# Substitutions in an antibody Fv against non-histone chromosomal protein 6

A single arginine sits among the glutamates, amides and lysines of a mostly helical site on fungal non-histone chromosomal protein 6, the target here. All structures and effects described are computed predictions about the binding interface, and none has been measured.

Target sequence: MPKAATKSKSGKGAKGGRKKDPNAPKRGLSAYMFFANEQRDNVREENPGISFGQVGKILGERWKALTDKQRAPYEAKAAADKKRYEDEKQAYNAQADGDDDSSS

Starting Fv: VH: EVQLQQSGADLVKPGASVKLSCTASGFTSDDIITHWVKQRPEQGLEWIGRILSNNGDTKYDPKFQGKATITTDTSSNTAYLQLSSLTSEDTAVYYCASREINSPVYTPYWGQGTSVTVSS VL: DIQMTQSPASLSASVGETVTITCRASGNLGSNLAWYQQKQGKSPQLLVYSGDIALDGVPSRFSGSGSGTQYSLKINSLQPEDFGSYYCQHHVGSALTFGGGTKLEIK

Binder residues are marked HC (heavy chain) or LC (light chain), and all others belong to the target. Numbering is sequential along each chain rather than by an antibody scheme.

At the start, HC K59 and HC R99 form salt bridges with target E45 and E46, respectively, while the LC loops reach target E38, Q39 and N42. Each mutant is built on, and compared with, the best design so far.

1. Should I prioritize HC P104I when choosing which binders to make? No, deprioritize it; predicted binding falls. This CDR-H3 proline rests against target R62 and A65. Isoleucine keeps both contacts and adds L66, but framework residue LC Y49 loses its hydrogen bond to target Q70. Proline's ring may set a loop shape that matters more than extra reach, and it stays.

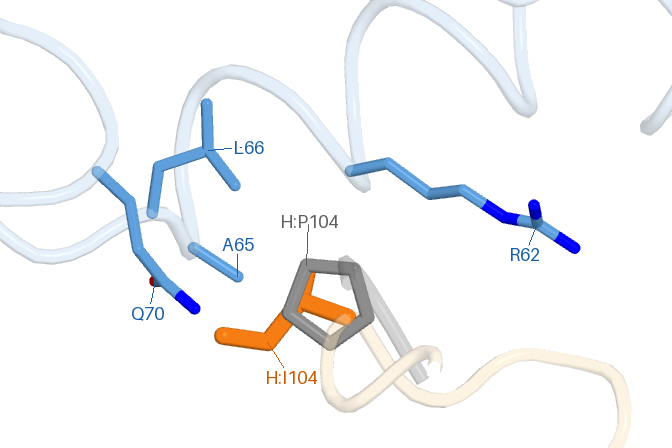
HC P104I beside target R62, A65, L66 and Q70, with the old side chain gray, the new one orange and target residues blue. Here and below, any dashes link polar atoms that lie close in one sampled model; the text goes by what most predictions agree on, which may be fewer bonds.

2. Is HC I33H + HC R99F + HC P104F a weaker or stronger partner for the target? Far weaker, the prediction suggests. Beforehand, HC I33 in CDR-H1 lies against target E46, HC R99 in CDR-H3 pairs with its charge, and HC P104 meets R62 and A65. The mutant cannot be placed reliably, so its contacts are unknown. Phenylalanine cannot form the salt bridge, but no one substitution can be blamed, and all are dropped.

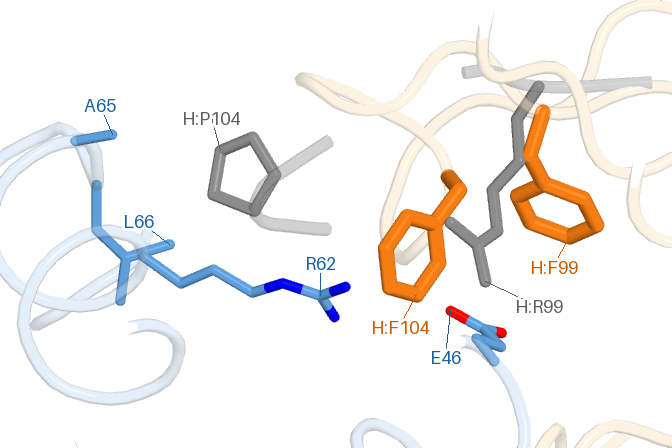
HC P104F and HC R99F, laid onto the earlier design's pose, near target E46, R62, A65 and L66.

3. Does LC V92L compromise binding? It doesn't; it is predicted to strengthen it. Valine in CDR-L3 only grazes target N42, and leucine only grazes D41 and N42. Elsewhere, HC N102 gains hydrogen bonds to target E46, N47 and R62, while HC R50, HC I101 and LC S31 each lose one. The benefit seems indirect, perhaps a resettling of the interface. LC V92L is carried forward.

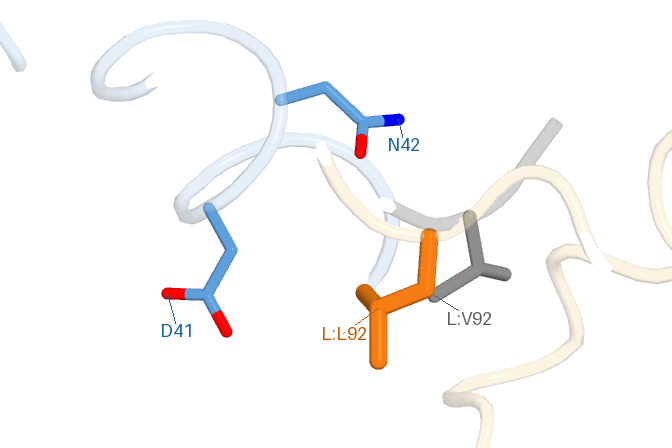
LC V92L beside target D41 and N42.

4. Should I prioritize LC S50L + LC S94R? No; binding is expected to fall. LC S50 in CDR-L2 and LC S94 in CDR-L3 hydrogen-bond to target E38 and E45, respectively. The leucine instead leans on target Q70, and the arginine lies against E45 without a salt bridge. New contacts from HC R50 and LC S31 do not compensate. Small hydroxyl groups may suit these carboxylates better, so both serines stay.

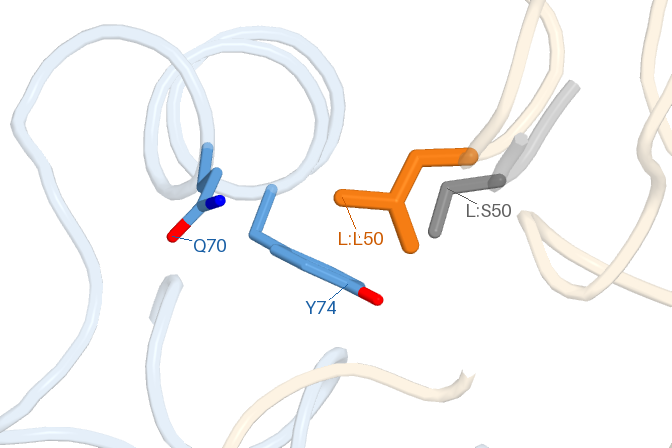
LC S50L near target Q70 and Y74, with the old binder laid onto the new pose.

5. Is LC S31P + LC D52E + LC D56E a weaker or stronger partner? Weaker, by prediction. Proline in CDR-L1 settles against target E38 and Y74, where serine makes little contact. In CDR-L2, LC position 52 remains peripheral, while lengthening LC D56 forfeits its salt bridge to target K69. LC N32 also loses hydrogen bonds to target E38 and N42. These polar losses plausibly outweigh the added packing, and the mutant is set aside.

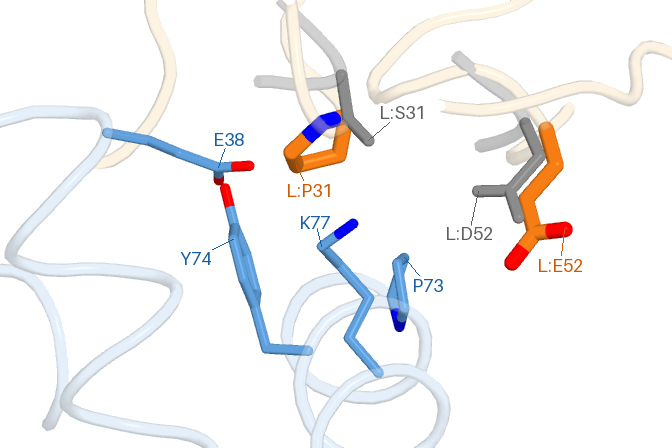
LC S31P and LC D52E near target E38, P73, Y74 and K77, with the old binder laid onto the new pose.

6. With LC L92 in place, does HC P104I compromise binding? Yes, predicted binding is severely compromised. The proline now nestles against target R62, A65 and L66, whereas isoleucine holds only L66, and neighboring HC V105 comes away from Q70. Isoleucine fares worse in both backgrounds, supporting the idea that proline's shape matters more than hydrophobic bulk. Proline is retained.

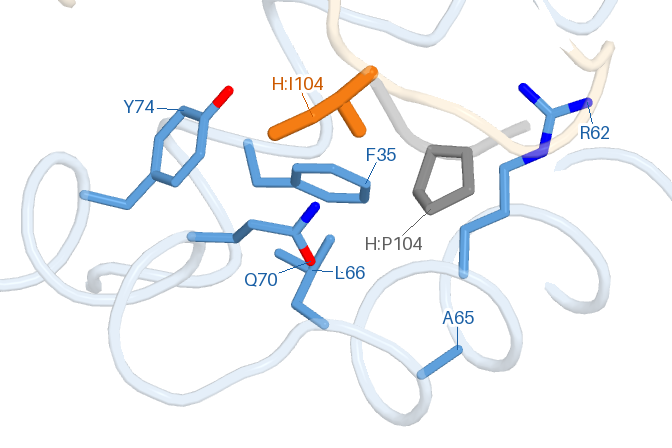
HC P104I among target F35, R62, A65, L66, Q70 and Y74.

7. Does HC D57N + LC G93S deserve priority? No, deprioritize it; computed binding falls sharply. The CDR-H2 asparagine sits more closely on target P48 than aspartate does, and the CDR-L3 serine preserves glycine's backbone hydrogen bond to target N42. CDR-L1 gains hydrogen bonds, but HC N102 loses its bond to target E46, LC S50 its bond to E38, and HC P104 its contact with L66. These exchanges do not clearly explain so large a drop. Neither substitution is kept.

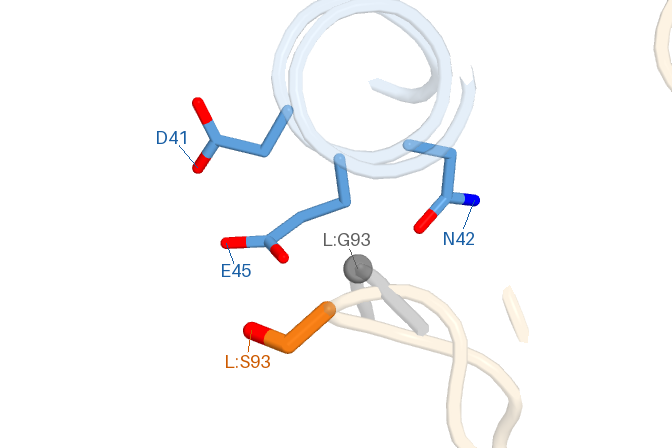
LC G93S beside target D41, N42 and E45.

8. Is the LC D56L mutant a weaker or stronger partner? Weaker, it appears from the model. Aspartate forms a salt bridge with target K69, while uncharged leucine finds no lasting contact, and hydrogen bonds shuffle elsewhere. Together with the earlier mutant containing glutamate here, this suggests that both charge and length matter. Aspartate stays.

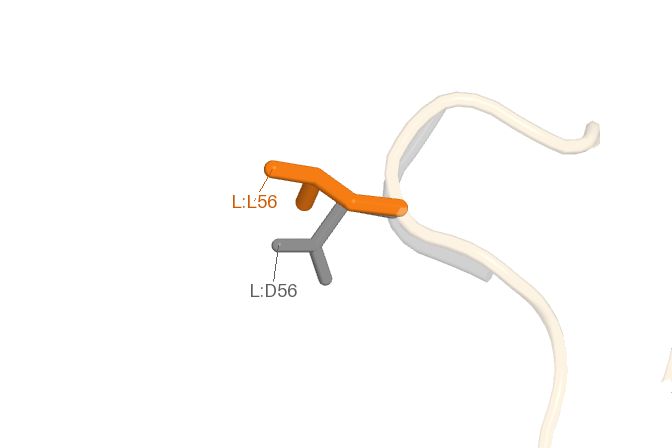
LC D56L, with the old binder laid onto the new pose and no target residue close enough to draw.

9. Can you tell me if HC N102G compromises binding? Yes, it is predicted to. This CDR-H3 asparagine hydrogen-bonds to target N47 and R62, and through its backbone to E46. Glycine makes backbone bonds to E46 and R62 but none to N47, and HC L52 leaves target P48. The missing amide or a floppier loop could be responsible. Asparagine remains.

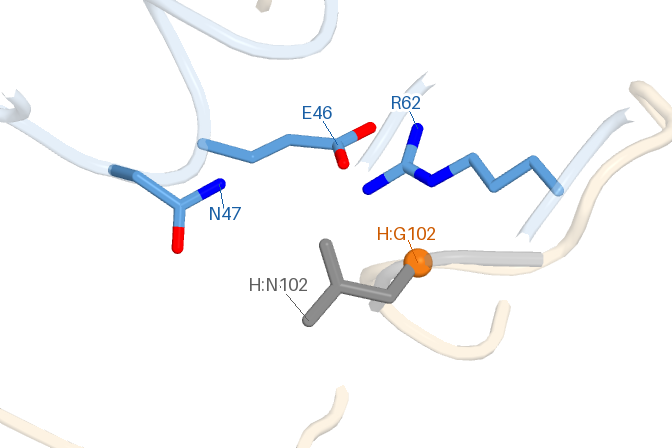
HC N102G beside target E46, N47 and R62.

10. Should I prioritize HC N54Y + LC H91Y? Yes, prioritize it; predicted binding rises. HC N54 in CDR-H2 has no stable contact, but the longer tyrosine hydrogen-bonds to the backbone of target E46. In CDR-L3, histidine brushes target N42, and tyrosine brushes both E38 and N42. HC P104 gains a backbone bond to target Q39, while HC N102 and LC S94 lose bonds to E46 and E45, respectively. The credit cannot be divided here, and both substitutions are carried forward.

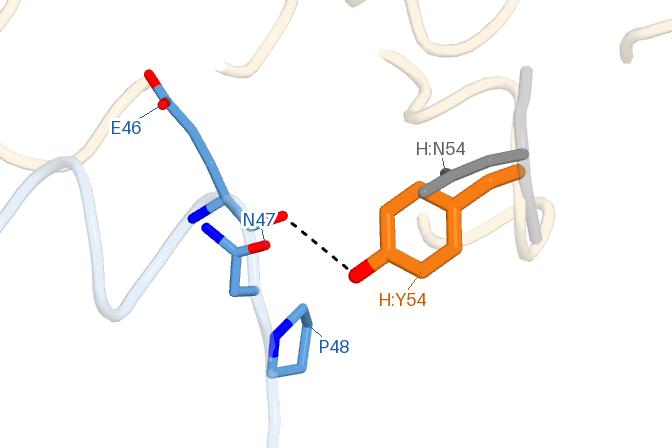
HC N54Y beside target E46, N47 and P48.

11. Is LC Y91F a weaker or stronger partner? Much weaker, as modeled. Neither ring makes more than glancing contact, yet removing the hydroxyl costs LC N32 its hydrogen bonds to target E38 and N42, and LC S50 its bond to E38. LC S31 and LC S94 gain bonds without making up the loss. The hydroxyl may help organize the surrounding loops, and tyrosine is kept.

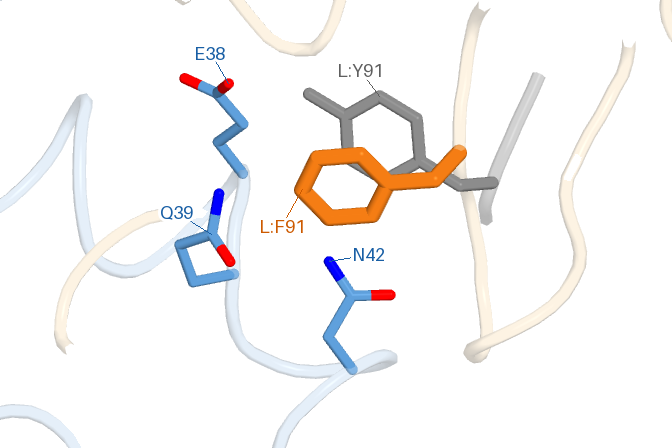
LC Y91F beside target E38, Q39 and N42.

12. With both new tyrosines present, does HC N102G compromise binding? Yes, computed binding suffers again. Here asparagine hydrogen-bonds to target R62, whereas glycine merely skims E46 and R62. No other contacts change, which points more directly to the amide as a useful partner for the arginine. Glycine is again rejected.

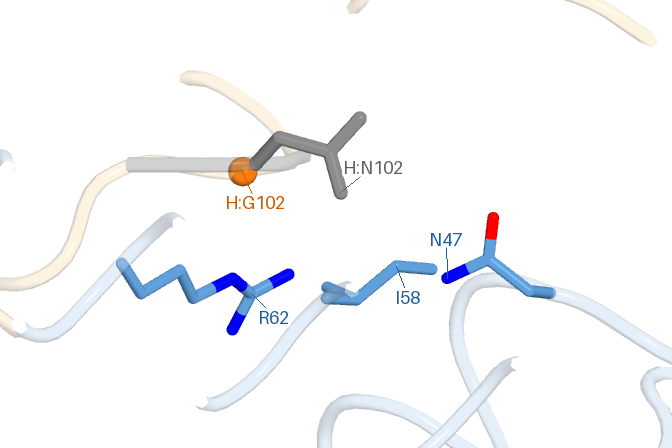
HC N102G near target N47, I58 and R62.

13. Should HC I33V + LC A54L + LC G93R be a priority to make? Yes; binding is expected to rise. The arginine keeps glycine's backbone bond to target N42 and adds packing and a salt bridge with D41. The valine only grazes target E46, and LC position 54 in CDR-L2 has no lasting contact before or after. LC S94 gains contacts with target E45 and E46, while HC L52 leaves P48. The new charge pair is a plausible contributor, though it is not tested alone. All three substitutions are carried forward.

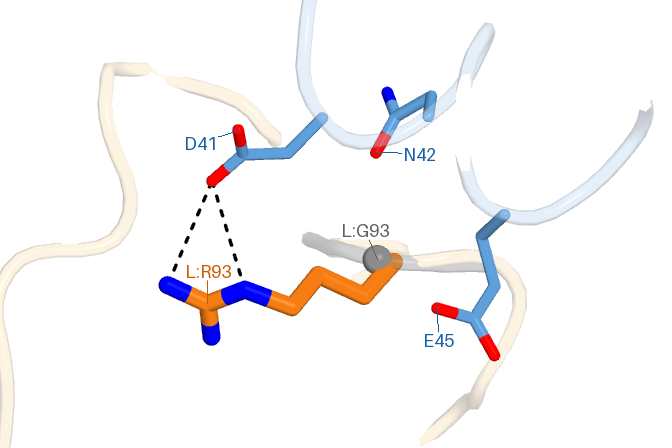
LC G93R beside target D41, N42 and E45.

14. Is HC I101V + LC Y91F + LC R93N a weaker or stronger partner? Far weaker, according to the prediction. Valine in CDR-H3 retains the backbone bond to target R62, and phenylalanine gains one to N42. Asparagine replaces the salt bridge and packing on target D41 with a backbone bond. HC P104 also loses its hold on target Q39, R62 and A65. The lost charge may matter, but LC Y91F is already costly alone. None is kept.

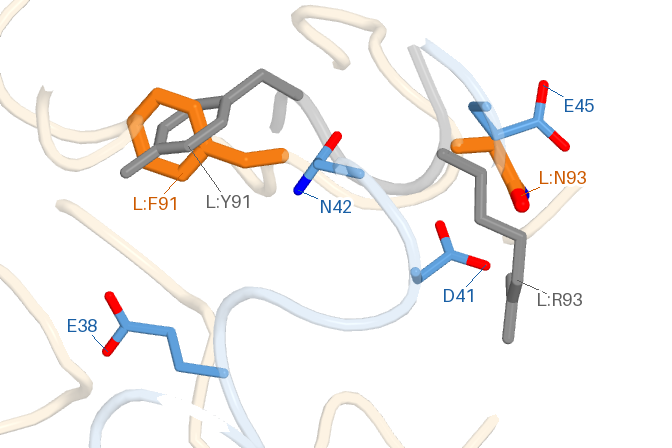
LC R93N and LC Y91F near target E38, D41, N42 and E45.

15. Does HC Y54F + HC R99Q compromise binding? Yes, modeled binding is compromised. Phenylalanine lacks the hydroxyl and loses the bond to the backbone of target E46, while neutral glutamine gives up the salt bridge to that same residue. LC S94 also leaves target E46, and HC P104 loses its bond to Q39. The polar contacts around E46 therefore seem important as a group, and both substitutions are discarded.

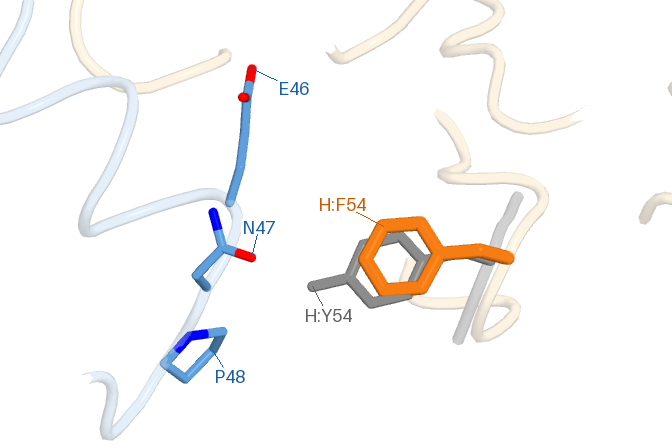
HC Y54F beside target E46, N47 and P48.

The best design overall is mutant 13, which carries HC I33V + HC N54Y + LC A54L + LC H91Y + LC V92L + LC G93R. It is predicted to bind far better than the starting Fv, with a confidently modeled interface.

Final Fv: VH: EVQLQQSGADLVKPGASVKLSCTASGFTSDDIVTHWVKQRPEQGLEWIGRILSYNGDTKYDPKFQGKATITTDTSSNTAYLQLSSLTSEDTAVYYCASREINSPVYTPYWGQGTSVTVSS VL: DIQMTQSPASLSASVGETVTITCRASGNLGSNLAWYQQKQGKSPQLLVYSGDILLDGVPSRFSGSGSGTQYSLKINSLQPEDFGSYYCQHYLRSALTFGGGTKLEIK

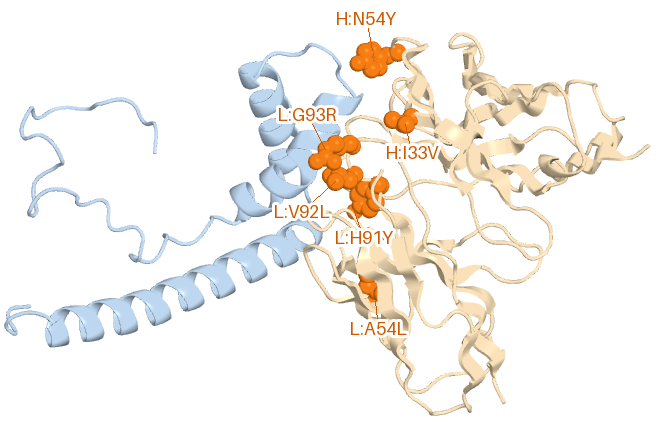
The whole final complex, with the target pale blue, the binder pale orange and side chains that differ from the start as orange spheres.

For this target, the predictions favor positive side chains facing the acidic stretch: LC R93 at target D41, HC K59 at E45 and HC R99 at E46. The reverse pairing suits target K69, which takes an aspartate at LC 56. Hydroxyls and amides complete the polar network, with HC Y54 and LC S94 at target E46, LC S50 at E38, and LC N32 at E38 and N42. In CDR-H3, the models prefer asparagine at HC 102 and proline at HC 104, the latter against target R62, A65 and L66, while HC V105 and LC I53 supply nonpolar contact along target Q70, P73 and Y74.

The predictions disfavor replacing that proline with a bulky hydrophobic residue, trimming HC N102 to glycine, and trading salt bridges or hydrogen bonds for nonpolar side chains. They also disfavor removing the hydroxyl of LC Y91, however little that residue touches the target.